The target is a DUF3343 domain-containing protein from Veillonella.

Target sequence: YYKSVRYYGFYCRRKFSEIIMDIVILFTSYYFADKTDKILTKEGLDFKLIPVPTEISDACGLAIRIKPELLTSVQQIMEENRISSSHIYYYEKGKKPILYK

Starting binder sequence: ERERFKKLIKRRMKDMREFMKRKGLSGKNMSKKQRRFYLLFIEFMENQMKSKRPKGAEENVDDMFQFILKRLEE

Computed backbone of the complex, before any changes:
Amino acid sequence: YYKSVRYYGFYCRRKFSEIIMDIVILFTSYYFADKTDKILTKEGLDFKLIPVPTEISDACGLAIRIKPELLTSVQQIMEENRISSSHIYYYEKGKKPILYK
Amino acid sequence: ERERFKKLIKRRMKDMREFMKRKGLSGKNMSKKQRRFYLLFIEFMENQMKSKRPKGAEENVDDMFQFILKRLEE
């Protein structure tokens, strides 16, 4: 597949491959997870509320899983609504997660 | 302590089944939203059965149980 962005296609090709992993956003509490679920549902965004994947942490909690192209929009919505997150990961089931922030 | 944690998870799963029976919630009786939260609960509890138990895990299991109960009742 040669869907390269013409202006710096080499760089964009590598980043496109890396960003096809999903994003998992962890929350500091069930309150923030619930608030985010309600807001993103109202906005009609494509996301999934999940338990924190065991590949990321054994800690009990909830997270959301989104496609990487939605990350900026979701982060902006969370900031506007004063929602605190703990960590953000690149995630694929069965593989070692990669810390984004 | 690990055995106590597993007993807690099994007890909460039993409590959820009893709650659902009491409310008459079953496959076709659940709304799409209720099914979404029930499946979330099941996945969470299965993960906790497999996990190395972190500090404070019992309180988190109880908090998750109460969170799901609230969502199933709306």
């Amino acid at each position: 597949y040669y869907k390269s962005v013409r202006y710096y296609g080499f760089y964009c090709r590598r980043k496109f491959s890396e960003i096809i992993m999903d994003i998992v956003i962890l929350f500091t509490s069930y309150y923030f997870a619930d608030k985010t679920d309600k807001i993103l549902t109202k906005e009609g965004l494509d996301f999934k509320l999940i338990p924190v994947p065991t590949e990321i942490s054994d800690a009990c909690g909830l997270a959301i899983r989104i496609k990487p192209e939605l990350l900026t929009s979701v982060q902006q919505i969370m900031e506007e609504n004063r929602i605190s997150s703990s960590h953000i990961y690149y995630y694929e089931k069965g593989k070692k997660p990669i810390l984004y922030k | 302590e690990r055995e106590r944690f597993k007993k807690l998870i099994k007890r909460r799963m039993k409590d959820m089944r009893e709650f659902m029976k009491r409310k008459g919630l079953s496959g076709k009786n659940m709304s799409k939203k209720q099914r979404r939260f029930y499946l979330l609960f099941i996945e969470f509890m299965e993960n906790q059965m497999k996990s190395k138990r972190p500090k404070g895990a019992e309180e988190n299991v109880d908090d998750m149980f109460q969170f799901i109960l609230k969502r199933l009742e709306e």

All structures and outcomes here are computed predictions, with no measurement of binding behind them.

## Candidate 1

R36, in the binder's second helix, forms a salt bridge with target D37. What does R36->P do?

Prediction: The substitution is predicted to destabilize the complex, so the starting sequence remains the working design. No reliable binding arrangement emerges. Proline cannot form the salt bridge and tends to break helices, and either effect could matter.

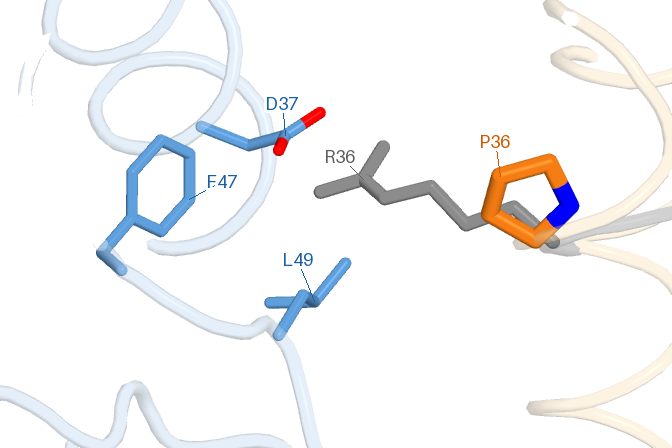
R36->P near target D37, F47 and L49, with the old side chain in gray, the new one in orange and target residues in blue. The close-ups each come from a single predicted structure, whose polar contacts are dashed; a bond that most other predictions lack is treated as absent in the text.

## Candidate 2

In the binder's third helix, V61 has no consistent contact, while M64 rests against target Y30 and L62. How do V61->F and M64->D fare together?

Prediction: The pair is inferior by the score and is dropped. Its position on the target is uncertain. A charge in place of nonpolar packing is a plausible cause, though the bulkier residue at 61 may contribute.

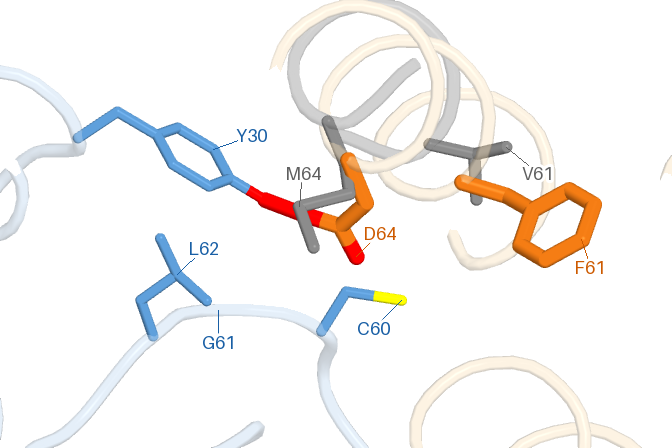
M64->D and V61->F, with target Y30, C60, G61 and L62.

## Candidate 3

Binder Q48, in the second helix, lies against target C60. What follows from Q48->A?

Prediction: This change is predicted to boost binding and enters the working design. A48 only grazes C60, but binder N60 gains a hydrogen bond to that residue's backbone. The smaller side chain may let its neighbors settle against the target loop.

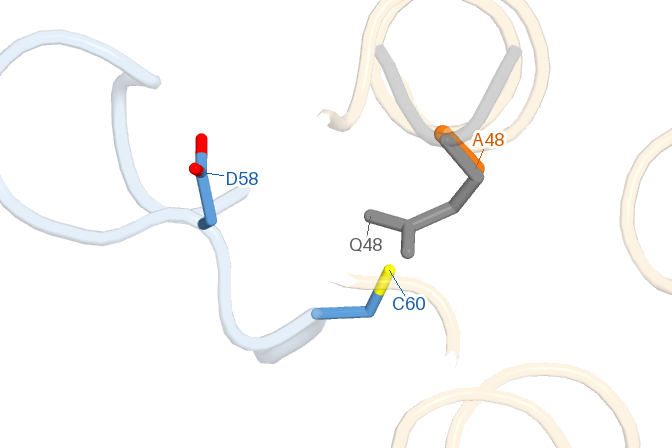
Q48->A beside target D58 and C60.

## Candidate 4

Binder F37 brushes target D37 and L49, E43 meets target P51, and F67, in the third helix, covers target D34 and L62. What comes of F37->Y, E43->D and F67->N?

Prediction: They are predicted to destabilize the complex greatly, and none is kept. The new contacts cannot be trusted. Losing the nonpolar surface at 67 may hurt, but the three effects cannot be separated.

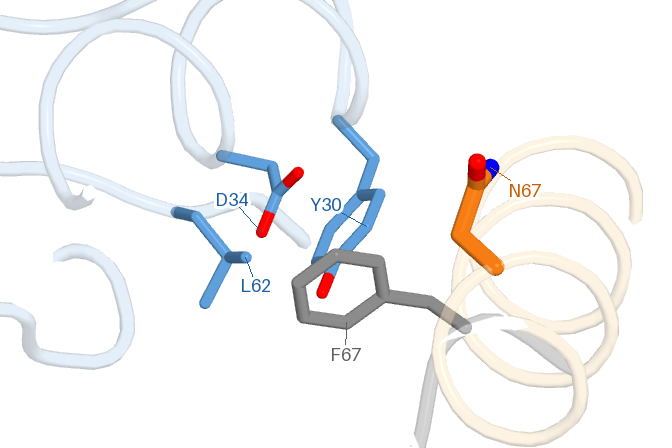
F67->N with target Y30, D34 and L62.

## Candidate 5

Along the binder's second helix, L40 nestles among target L49, I50, P51 and L62, E43 touches target P51, and A48 skims target C60. What happens with L40->R, E43->D and A48->L?

Prediction: By the score, this candidate is far inferior, and the working design stands. No dependable fit is found. Arginine in a hydrophobic patch is a likely culprit, although it is not tested alone.

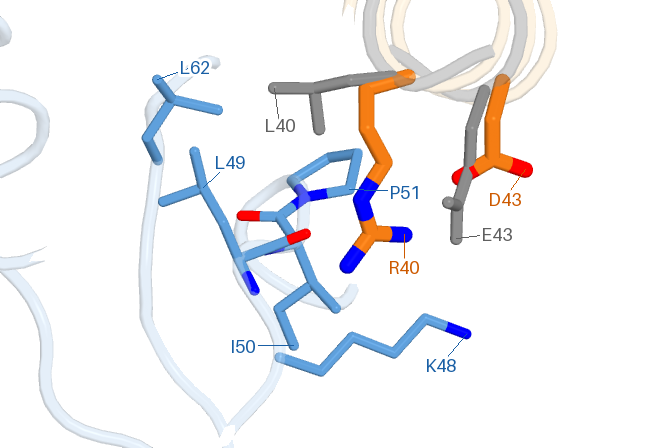
L40->R and E43->D overlaid on the earlier design's pose, with target L49, I50, P51 and L62.

## Candidate 6

Binder L40 and E43 share target P51 with their helix neighbor F44, which also reaches target C60 and G61. How does the complex respond to L40->K, E43->I and F44->K?

Prediction: The set is predicted to diminish binding sharply and is discarded. The binder cannot be placed with confidence. Two lysines probably suit this nonpolar surface poorly, since burying a charge strips away its water.

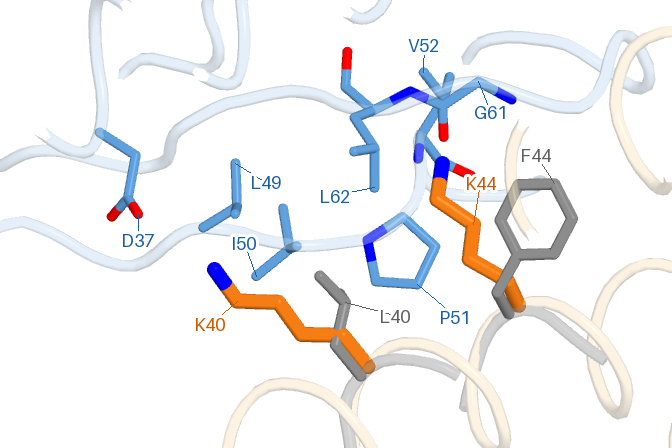
F44->K and L40->K overlaid on the earlier design's pose, with target L49, I50, P51, G61 and L62.

## Candidate 7

Binder F44 sits on target P51, C60 and G61, and binder F67 on target D34 and L62. What is the effect of F44->M with F67->L?

Prediction: The result is inferior by the score, so both rings stay. M44 meets target P51 and L62, L67 touches only D34, and binder M64 loses L62. Elsewhere, binder F37 gains target L49, while binder R71 and E74 engage target K38. These gains perhaps fail to repay the altered central packing.

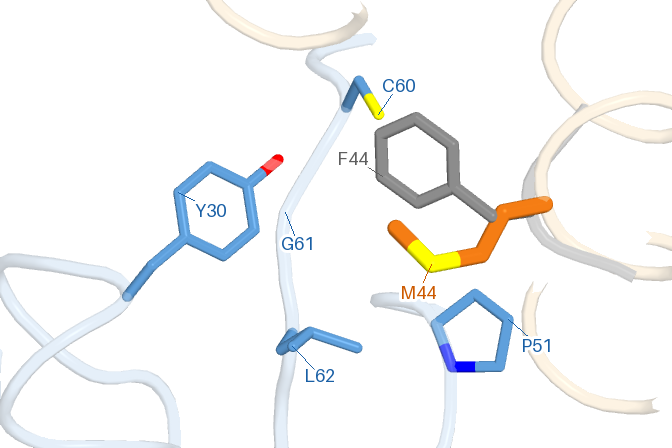
F44->M among target Y30, P51, C60, G61 and L62.

## Candidate 8

R53, in a binder loop, leans on target D58, and binder M64 contacts target Y30 and L62. Where do R53->D and M64->R lead?

Prediction: They are predicted to destabilize the complex severely and are left behind. No trustworthy arrangement results. Both charges have now appeared at 64 in losing candidates, suggesting a need for a nonpolar residue, though D53 might also repel target D58.

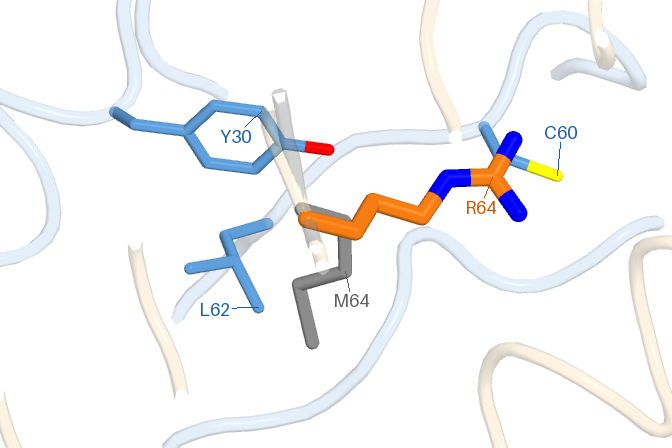
M64->R near target Y30, C60 and L62.

## Candidate 9

Binder R36 pairs with target D37, and binder R53 touches target D58. What do R36->K and R53->K bring?

Prediction: Superior by the score, this candidate becomes the working design. K36 retains the salt bridge, while K53 makes only faint contact with D58. Both charges are preserved, and the contacts do not explain the gain.

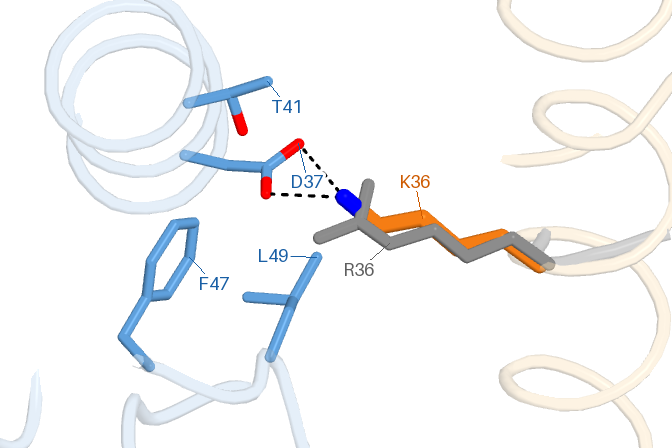
R36->K with target D37, T41, F47 and L49.

## Candidate 10

Binder K36 bridges to target D37, F37 lightly touches target D37 and L49, and F67 lies over target D34 and L62. How do K36->Q, F37->M and F67->S compare?

Prediction: The trio is predicted to diminish binding greatly and is not adopted. Q36 has no lasting contact, M37 grazes target Y30, and S67 rests on it. Binder K33 picks up D37, but binder N60 and D63 lose interactions with Y30. The interface appears to shift, possibly because serine cannot fill the ring's space.

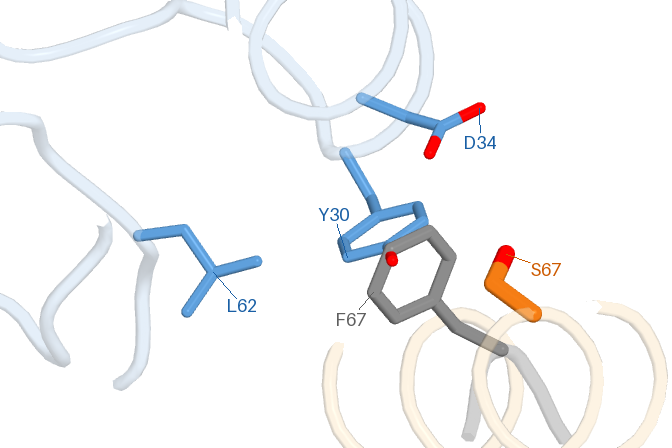
F67->S beside target Y30, D34 and L62.

## Candidate 11

Binder E43 touches target P51. Binder N60, in the third helix, has a backbone hydrogen bond with target Y30, lies against target C60 and bonds to its backbone. What about E43->I with N60->W?

Prediction: This pair is far inferior by the score and is set aside. I43 keeps P51, and W60 keeps the Y30 bond and C60 packing. The bond to C60 disappears, as does binder K52's backbone bond with target D58. Weaker anchoring on this loop may be responsible, though neither substitution is isolated.

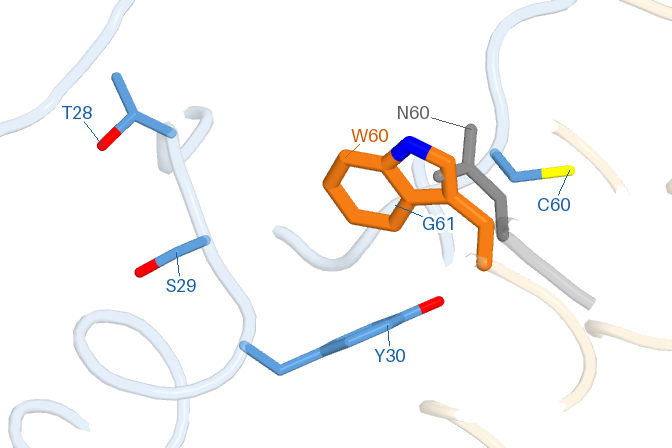
N60->W near target T28, S29, Y30, C60 and G61.

## Candidate 12

Binder E1, at the chain's start, and K70, in the third helix, have no regular partners, while D63 rests on target Y30. What results from E1->Q, D63->Q and K70->Y?

Prediction: Together they are predicted to stabilize the complex, and all three carry forward. Q1 stays free, Q63 keeps Y30, and Y70 hydrogen bonds to target K38. Binder F37 gains target L49, and binder P54 gains target D58 and A59. Offering K38 a hydroxyl instead of another positive charge plausibly helps, but credit belongs to the set.

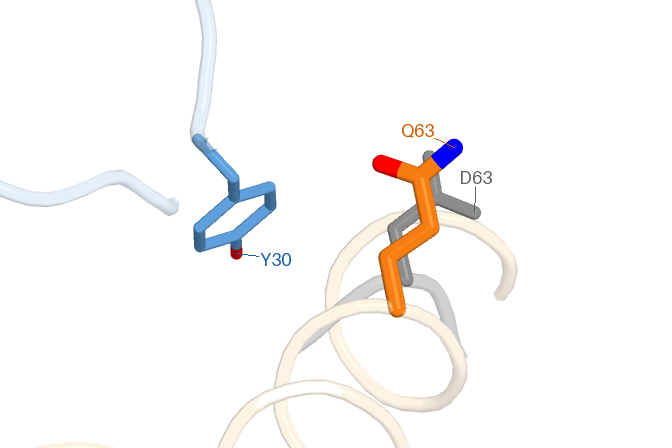
D63->Q beside target Y30.

## Candidate 13

Binder E43 and F44 both contact target P51, with F44 extending to target C60 and G61. How do E43->R and F44->M perform?

Prediction: They are predicted to diminish binding, leaving the working design unchanged. R43 keeps P51, while M44 meets target Y30, P51, G61 and L62 but leaves C60. Binder P54 also releases target D58 and A59, so a looser hold on that loop may be the cost.

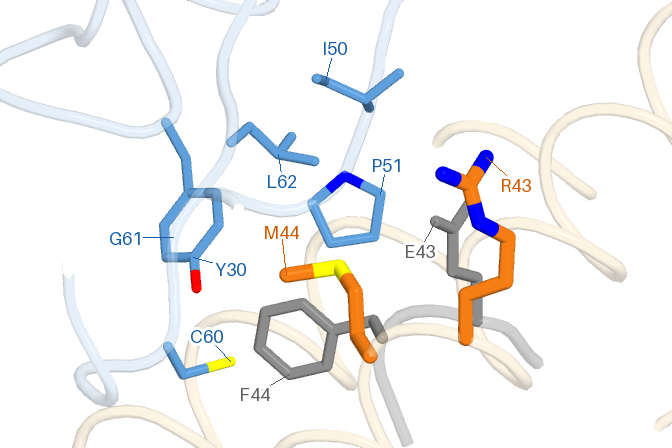
F44->M and E43->R with target Y30, P51, C60, G61 and L62.

## Candidate 14

Binder F44 spans target P51, C60 and G61. What does F44->M do alone?

Prediction: It is inferior by the score, and F44 stays. M44 trades target C60 for L62, binder M64 makes the opposite trade, and binder P54 again loses its loop contacts. The flat ring seems to fit here better than a flexible chain, even a hydrophobic one.

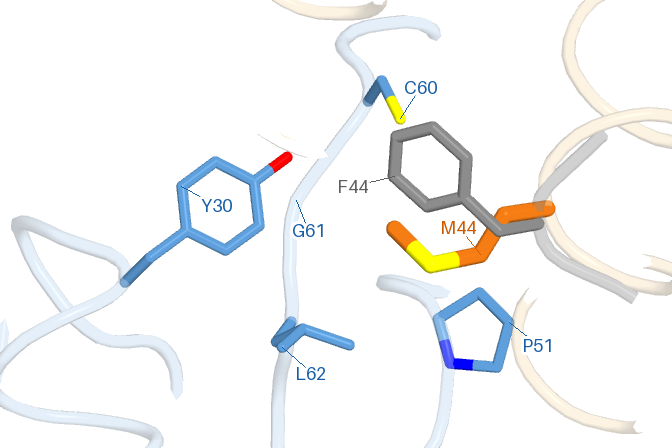
F44->M near target Y30, P51, C60, G61 and L62.

## Candidate 15

Binder E43 lies against target P51. Does reversing its charge with E43->R matter?

Prediction: Predicted binding is essentially unchanged, and E43 is retained. R43 touches P51 too. Proline has no charge, so the contact probably depends on the carbon stretch that both side chains provide.

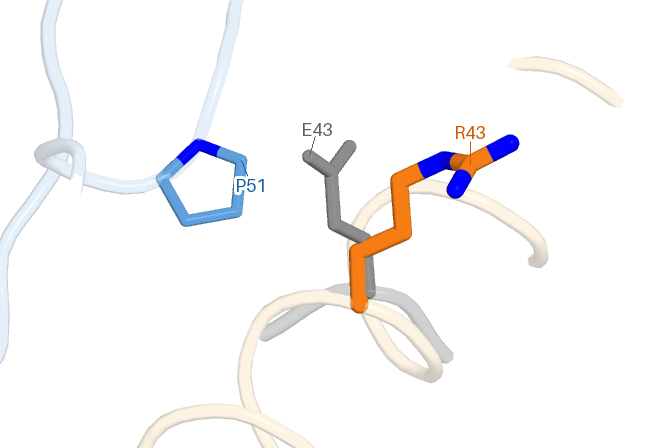
E43->R beside target P51.

## Candidate 16

D62, in the binder's third helix, makes no persistent target contact. What does D62->N change?

Prediction: The candidate is about level by the score, so the working design stays. N62 also lacks a partner, which probably explains why the charge matters little.

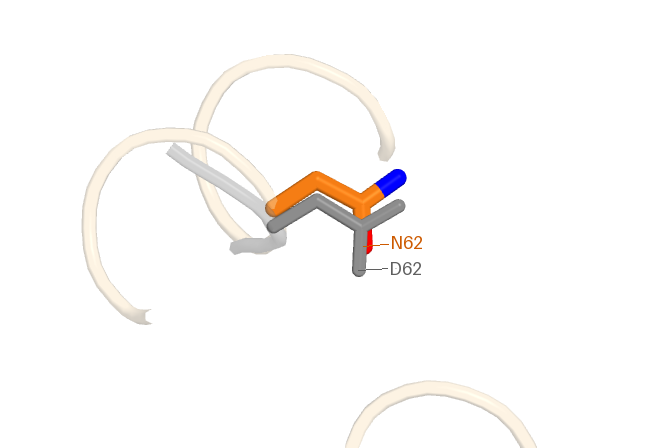
D62->N, with no target residue near enough to draw.

## Candidate 17

Binder N47, in the second helix, touches target T54, D62 has no steady partner, and F67 contacts target D34 and L62. What happens with N47->Q, D62->N and F67->L?

Prediction: The combination is predicted to boost binding and becomes the working design. Q47 keeps T54 and adds a hydrogen bond to the backbone of target V52. N62 remains free and L67 touches only D34. Binder N60 gains packing against target Y30, while binder P54 loses its loop contacts. Glutamine's extra reach is a plausible explanation, though untested alone.

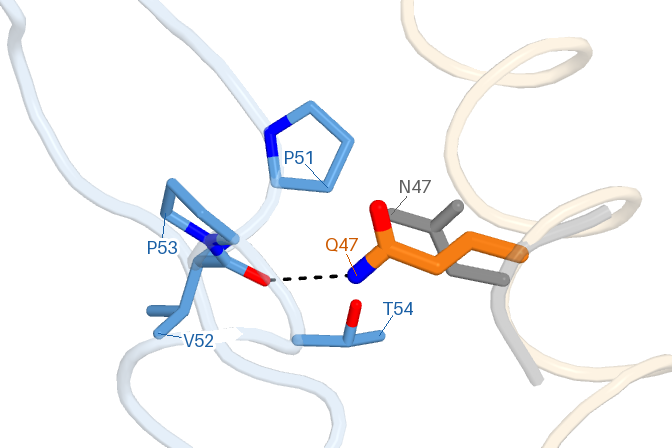
N47->Q along target P51, V52, P53 and T54.

## Candidate 18

In the binder's third helix, Q63 meets target Y30, L67 meets target D34, and Y70 bonds to target K38. How do Q63->K, L67->P and Y70->F fare?

Prediction: They are predicted to destabilize the complex greatly and are rejected. K63 and F70 have no stable contacts, and P67 shifts to Y30. Binder N60 loses Y30, and binder E74 loses its salt bridge with K38. Proline may distort the helix, and phenylalanine lacks the bonding hydroxyl.

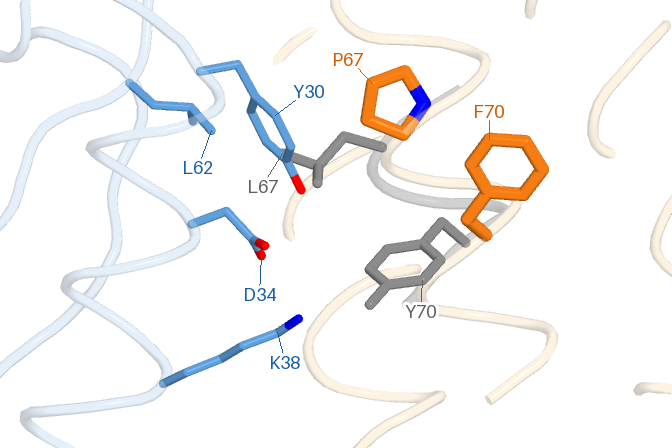
L67->P and Y70->F with target Y30, D34, K38 and L62.

## What the predictions favor

Candidate 17 is the best design overall, far superior to the start by the score. It carries E1->Q, R36->K, N47->Q, Q48->A, R53->K, D62->N, D63->Q, F67->L and K70->Y, and its interface is predicted with confidence.

Final binder sequence: QRERFKKLIKRRMKDMREFMKRKGLSGKNMSKKQRKFYLLFIEFMEQAMKSKKPKGAEENVNQMFQLILYRLEE

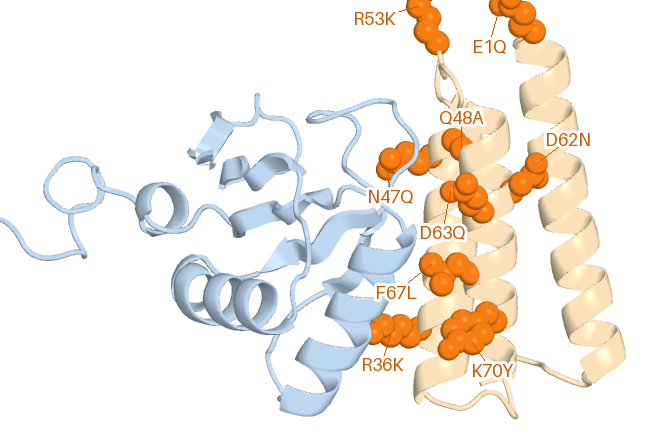
The final complex, with the target pale blue, the binder pale orange and side chains that differ from the start as orange spheres.

The predictions favor a hydrophobic center: binder L40 on target L49, I50, P51 and L62, binder F44 on target P51, C60 and G61, and binder M64 on target Y30 and L62. Single substitutions support phenylalanine over methionine at binder position 44 and alanine over glutamine at 48. Position 43 accepts glutamate or arginine, and 67 accommodates phenylalanine or leucine.

Around that center, they favor polar partners. Binder Q47 and N60 bond to the target backbone at V52 and, in the final design, A59. Binder K36 pairs with target D37, and binder R71 with target D34 and D37, while binder Y70 and E74 engage target K38.

They disfavor charges at binder positions 40, 44 and 64, small polar residues at 67, tryptophan at 60 and proline in the contacting helices, although most of these warnings come from combined substitutions.